Student: The target is a fimbrial protein from Xanthomonadaceae.

Target sequence: MFLTASVLIAMSGPADALQWFSGRVTSIEATYMPARIPFRLSEGNTACPIGKALNWANPSVDNNKAIYAALMTSLTTGKRINFVIEDNDVTCTGRFIYLED

Starting minibinder: SKAARQIISLIAQALESMSEYLRLDPGDKKGAKKWKKKFARLLSQFQKAVAKHRAGLTEADKKEVTDKVMAKKAEPSQ

The two are predicted to dock like this:
């Protein structure tokens, strides 16, 4: 029996150049504020296994506020974050990030 | 609930602190250092409050957090 039927969304462009995973936020760091946001998710993939710091970096303070709001919501509520990286990017730097639901 | 309101308040303070950063003079190294300490303290307080209260939050509490925090996201930084 398979429970994963709804993950059919492909990104435009070179789809085989991107990969994603989702999980609940488990920690958020303030170390490199405001330049970037390191955080961790409850799940990972081969390039970014559980426990490895994930990164969001954007020069726009408004964008970083929006990302912090989503990350803090996930940490509080258990809502999942979809985190999208370039294929095999071991720096784990996000290209796209969404709060599910 | 009181716990949900505390968490929402800490999130709001952290997000407002990011707006305060924009108002610092670019060469104010002491102000930037104080800002980093303030933000780190707020984030730490937020995570501790979540660790303490998360298991007791109801679905209504989680909806309140989501709704209020994500509405705050829509406001521009000024």
């Amino acid at each position: 029996m398979f429970l994963t039927a709804s993950v059919l969304i492909a990104m435009s462009g070179p789809a085989d150049a991107l990969q994603w995973f989702s999980g609940r936020v488990t920690s958020i760091e303030a170390t490199y504020m405001p330049a970037r946001i390191p955080f961790r998710l409850s799940e990972g993939n081969t390039a970014c296994p559980i426990g490895k710091a994930l990164n969001w970096a954007n020069p726009s303070v408004d964008n970083n506020k929006a990302i912090y709001a989503a990350l803090m919501t996930s940490l509080t509520t258990g809502k999942r974050i979809n985190f999208v990286i370039e294929d095999n990017d071991v720096t784990c730097t996000g290209r796209f990030i969404y709060l599910e639901d | 609930s009181k716990a949900a309101r505390q968490i929402i308040s800490l999130i709001a303070q952290a997000l407002e602190s990011m707006s305060e950063y924009l108002r610092l003079d670019p060469g104010d190294k002491k102000g930037a250092k104080k800002w980093k300490k303030k933000f780190a303290r707020l984030l730490s307080q937020f995570q501790k409050a979540v660790a303490k209260h998360r298991a007791g939050l109801t679905e209504a509490d989680k909806k309140e957090v989501t709704d209020k925090v994500m509405a705050k996201k829509a406001e521009p930084s000024q």

Tutor: All structures and binding changes here are computed predictions, unconfirmed by experiment.

Student: What does the binder mutation L43->I do? This helix 2 leucine rests against the target's I28, E29 and A30.

Tutor: The mutant is predicted to bind far worse than the starting design, which is our template, the best design so far. It cannot be placed reliably on the target. Isoleucine is equally hydrophobic, but branching nearer the backbone may spoil the fit or weaken the helix.

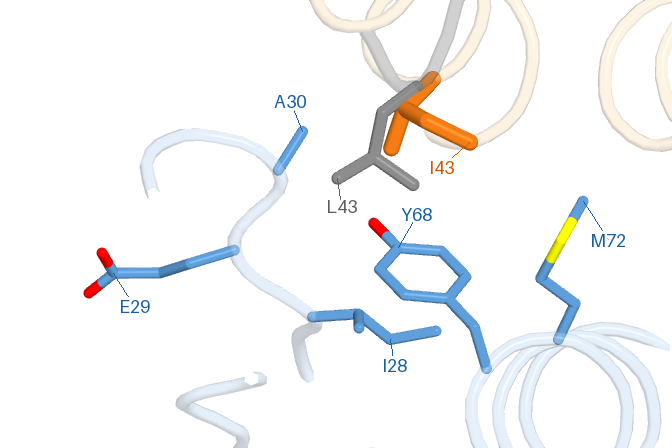
Binder mutation L43->I, with the old side chain gray, the new one orange, and target I28, E29, A30, Y68 and M72 blue. The close-ups each come from a single predicted structure, whose polar contacts are dashed; the description keeps to bonds found in a majority of the models.

Student: And K36->Y in the same binder helix, where lysine just grazes target M33?

Tutor: Predicted binding is much weaker, and the binder's position becomes uncertain. That slight contact hardly explains the loss, though a bulky ring may not fit where flexible lysine does.

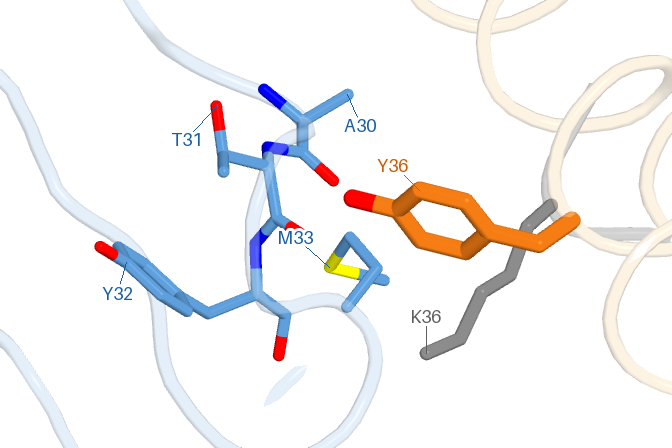
K36->Y overlaid on the template's pose, beside target A30, T31, Y32 and M33.

Student: Binder A71, in helix 3, has no lasting contact with the target. What about A71->K?

Tutor: By the model, this mutant is far less likely to bind. No dependable complex emerges, and the contacts do not explain why.

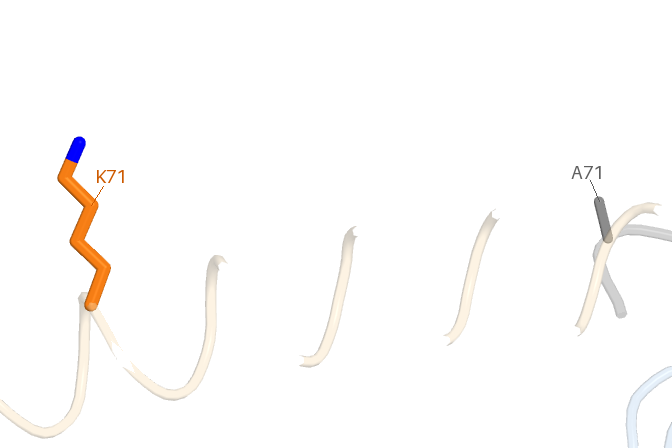
A71->K overlaid on the template's pose, with no target residue near enough to draw.

Student: How does S77->N fare? This binder loop serine hydrogen-bonds to target D62.

Tutor: Predicted binding is about the same, so the template stays. Asparagine makes no persistent contact, which suggests the hydrogen bond is dispensable.

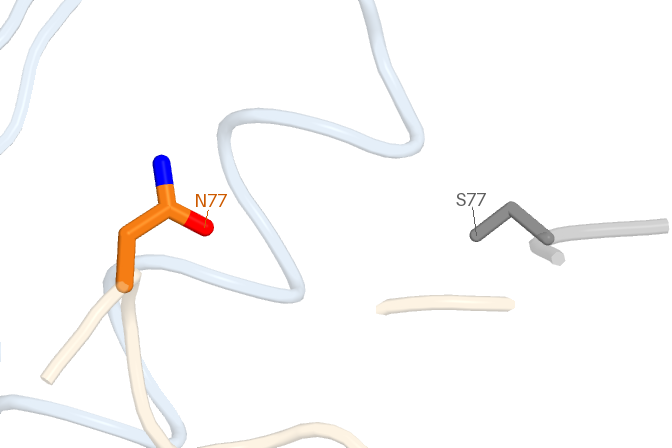
S77->N with the template overlaid on the mutant's pose and no target residue near enough to draw.

Student: In binder helix 1, I7 leans on target T76. What happens with I7->Q?

Tutor: It is expected to be a much weaker binder, with no trustworthy placement. A polar amide is probably a poor substitute for isoleucine's hydrophobic surface.

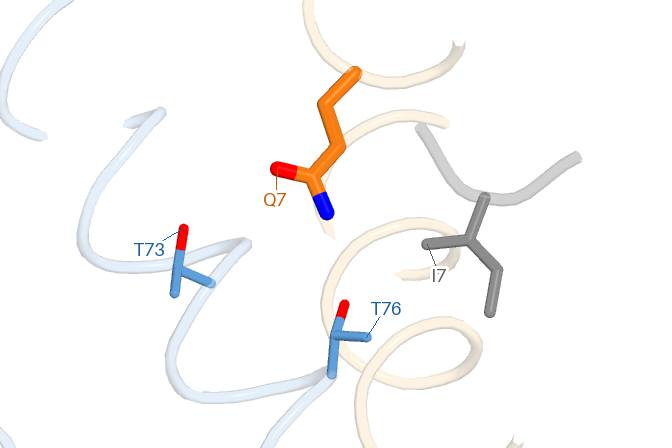
I7->Q superimposed on the template's pose, near target T73 and T76.

Student: What of K62->Q in binder helix 3, where lysine lies against target T77?

Tutor: The mutant is predicted to bind about as well as the template and is not kept. Glutamine also reaches target T77, so the positive charge seems unnecessary.

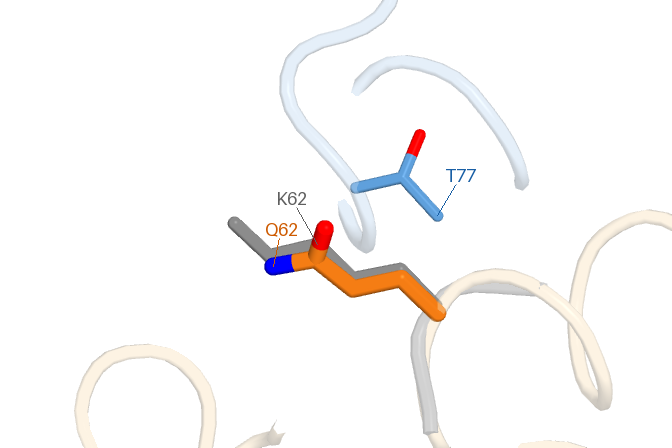
K62->Q beside target T77.

Student: Back at binder L43, against target I28, E29 and A30, what does L43->A do?

Tutor: Predicted binding is far weaker, with no clear bound arrangement. Alanine removes most of the side chain. Since isoleucine also fares badly, this site probably needs leucine's shape as well as its bulk.

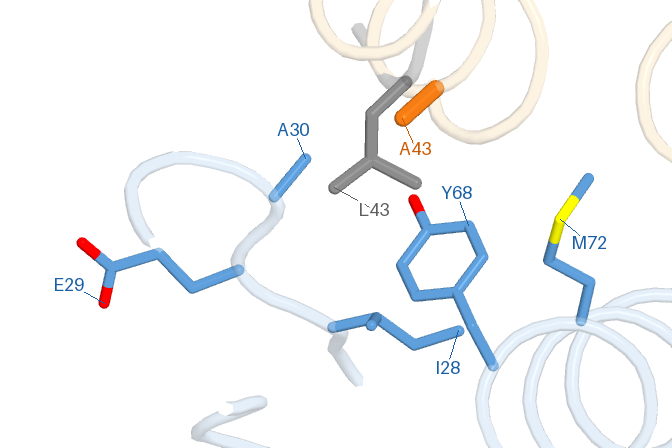
L43->A among target I28, E29, A30, Y68 and M72.

Student: W35 in binder helix 2 covers the target's loop residues M33 and P34. How about W35->M?

Tutor: That mutant is predicted to bind much more weakly, and its placement is unresolved. Methionine lacks the broad, rigid ring, which may support either the loop contact or the binder's own fold.

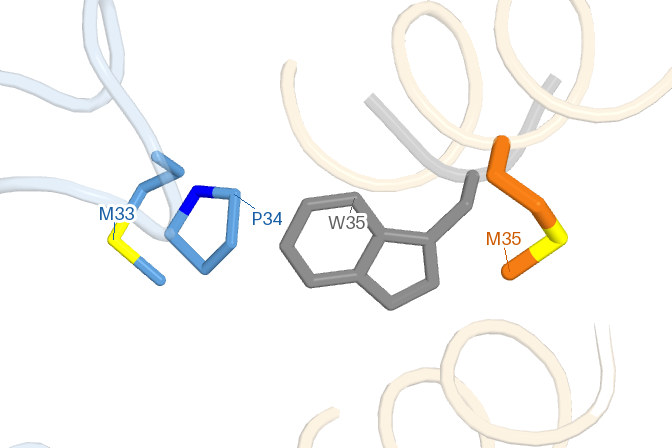
W35->M overlaid on the template's pose, next to target M33 and P34.

Student: And K62->T, replacing the binder lysine that meets target T77?

Tutor: Predicted binding is essentially unchanged, and the template keeps lysine. Threonine makes the same contact, so this position appears to tolerate different lengths and charges.

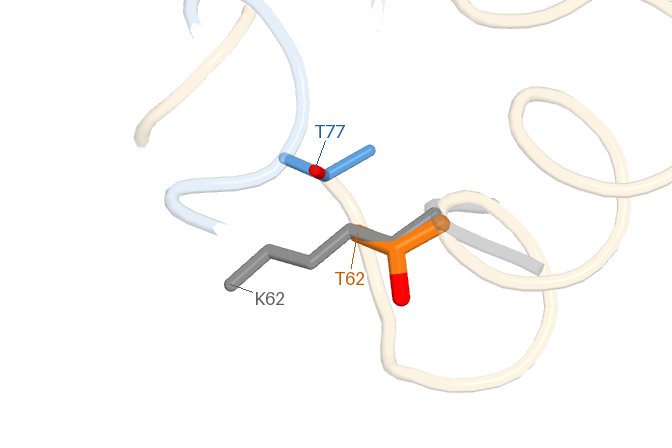
K62->T beside target T77.

Student: Binder M18, in helix 1, touches target M33, N64, K65 and Y68. What follows from M18->A?

Tutor: It is expected to bind about equally well and is not carried forward. Alanine only brushes target M33. The contacts don't explain this tolerance, a reminder that a well-connected residue need not be essential.

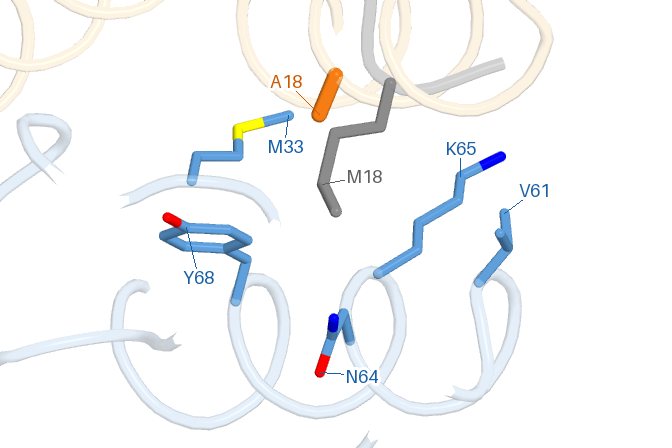
M18->A with target M33, V61, N64, K65 and Y68.

Student: R54 in binder helix 2 sits near another positive charge, target R24. What does R54->N do?

Tutor: The model makes binding far less likely and gives no reliable complex. Removing a repulsion would ordinarily help, so that contact cannot account for the result. Asparagine's poor helix-forming tendency or shorter reach might.

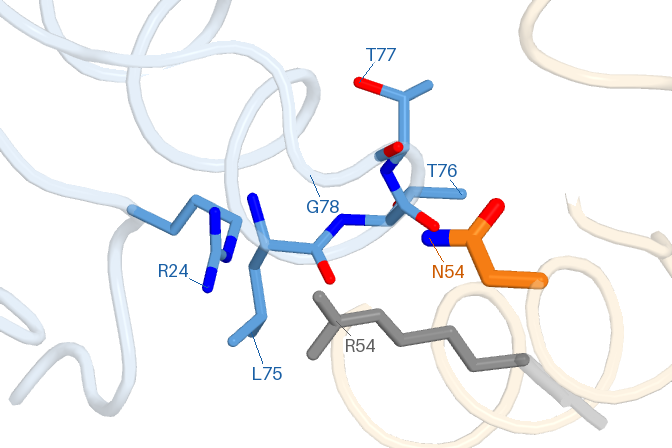
R54->N superimposed on the template's pose, with target R24, L75, T76, T77 and G78.

Student: What about Q47->A? This glutamine in binder helix 2 hydrogen-bonds to the backbone of target I28 and touches both that residue and target L75.

Tutor: The mutant is predicted to bind far worse, with no settled position. Alanine's side chain cannot hydrogen-bond, so the binder probably loses an anchor on the target's strand.

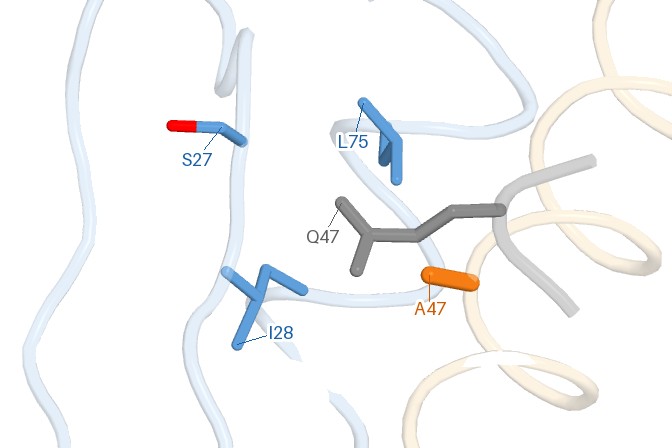
Q47->A overlaid on the template's pose, near target S27, I28 and L75.

Student: Binder L22, in helix 1, contacts target V61. How does L22->A compare?

Tutor: It is predicted to bind more tightly and becomes the new template. Alanine still meets target V61. Perhaps leucine crowds this spot, and a methyl group lets the helices sit together more comfortably.

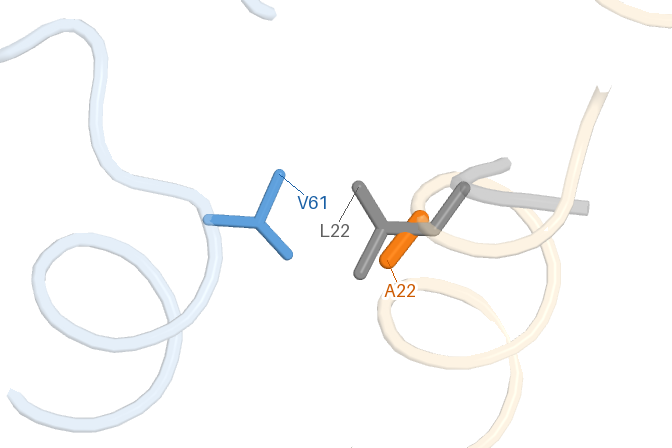
L22->A beside target V61.

Student: On that template, what does I7->H do where the binder's isoleucine meets target T76?

Tutor: Predicted binding is much weaker, and no convincing complex forms, so isoleucine stays. Histidine, like glutamine, is more polar, which supports the idea that this position needs a hydrophobic side chain.

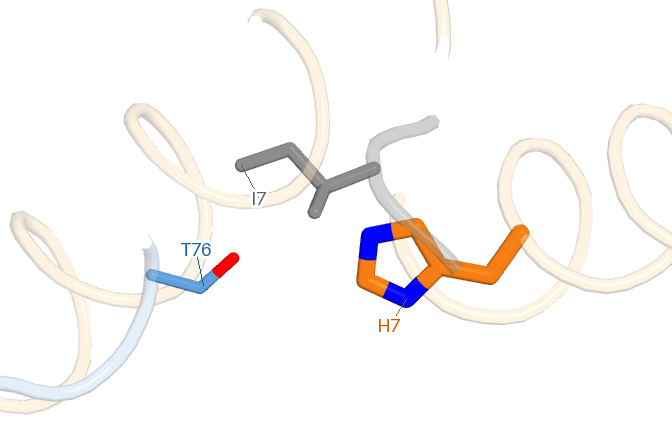
I7->H overlaid on the template's pose, next to target T76.

Student: M70 in binder helix 3 nestles against target A69, A70 and L99. And M70->E?

Tutor: This is expected to be a far weaker binder than the template, and its placement is uncertain. Those target side chains are all nonpolar, so glutamate would probably shed water without finding a partner for its charge.

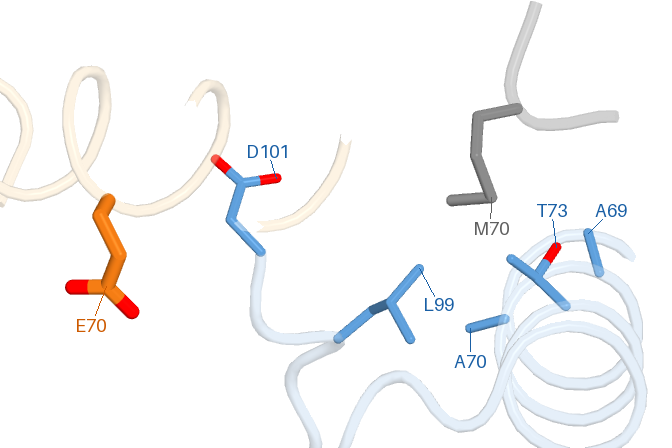
M70->E superimposed on the template's pose, with target A69, A70, T73, L99 and D101.

Student: Further along that binder helix, K73 touches target A66 and A69. What happens with K73->G?

Tutor: Predicted binding is stronger, so the mutation joins L22->A in the template. Glycine only skims target D62, K65, A66 and A69. Removing lysine may relieve crowding, or repulsion from target K65, though these faint contacts do not settle the reason.

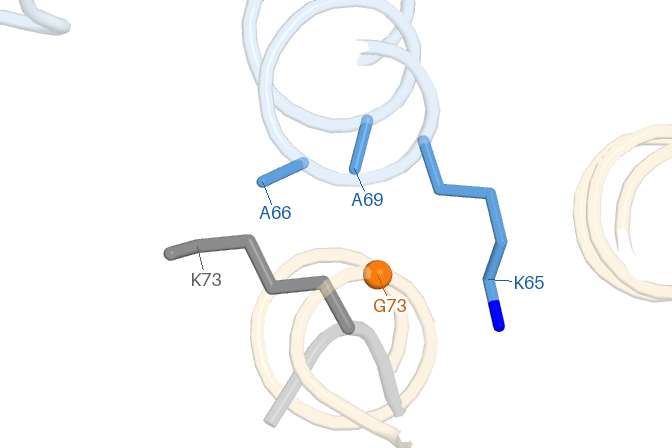
K73->G near target K65, A66 and A69.

Student: A40 in binder helix 2 makes only glancing contact with target A30. What does A40->M give?

Tutor: The mutant is predicted to bind better and becomes the template. Methionine now rests against target A30, plausibly filling space that alanine leaves open. Nearby contacts shift too: binder Y21 and K36 gain packing against target M33, while binder W35 loses it, and binder L43 loses contact with target E29. That rearrangement may contribute.

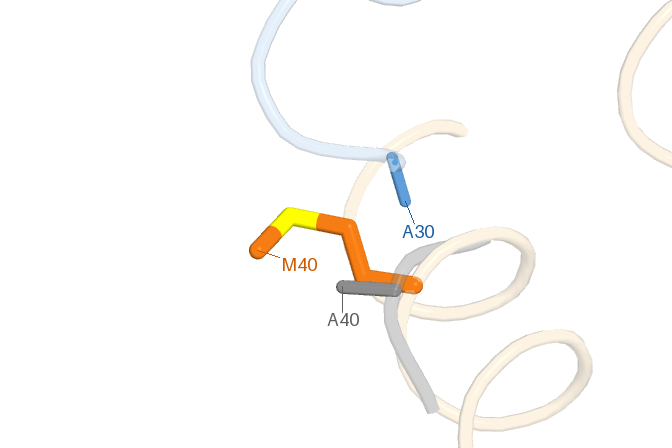
A40->M beside target A30.

Student: Which design ranks best overall?

Tutor: The one combining L22->A, K73->G and A40->M. It is predicted to bind far better than the starting design, and its interface is modelled with confidence.

Final sequence: SKAARQIISLIAQALESMSEYARLDPGDKKGAKKWKKKFMRLLSQFQKAVAKHRAGLTEADKKEVTDKVMAKGAEPSQ

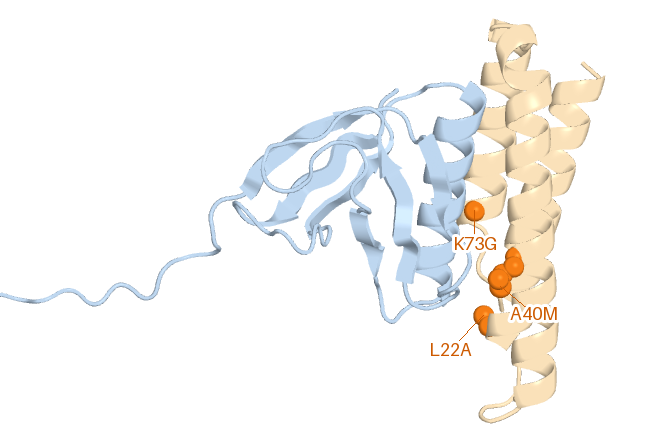
The whole final complex, with the target pale blue, the binder pale orange and the side chains that differ from the start as orange spheres.

Student: So what does this target want from a binder?

Tutor: The predictions favor hydrophobic contact along the target's helix and the neighboring strand and loop. On the binder, that means isoleucine at 7 against target T76, leucine at 43 against target I28, A30 and M72, methionine at 70 against target A69, A70 and L99, and methionine at 40 over target A30. Binder L15, F39, F46 and V50 also line this surface, though no mutant tests them.

They also favor long polar side chains that reach the target's backbone. In the final model, binder Q47 hydrogen-bonds to target I28, binder R54 to target L75, and binder K36 to target T31 and M33. Small residues are preferred at binder positions 22 and 73, while 18, 62 and 77 tolerate the replacements tried.

The predictions argue against polar residues at binder position 7, a negative charge at 70, a shortened or beta-branched side chain at 43, and trimming 47 or 54. They also disfavor tyrosine at 36, lysine at 71 and methionine at 35, although binder W35 is no longer a steady contact in the final complex.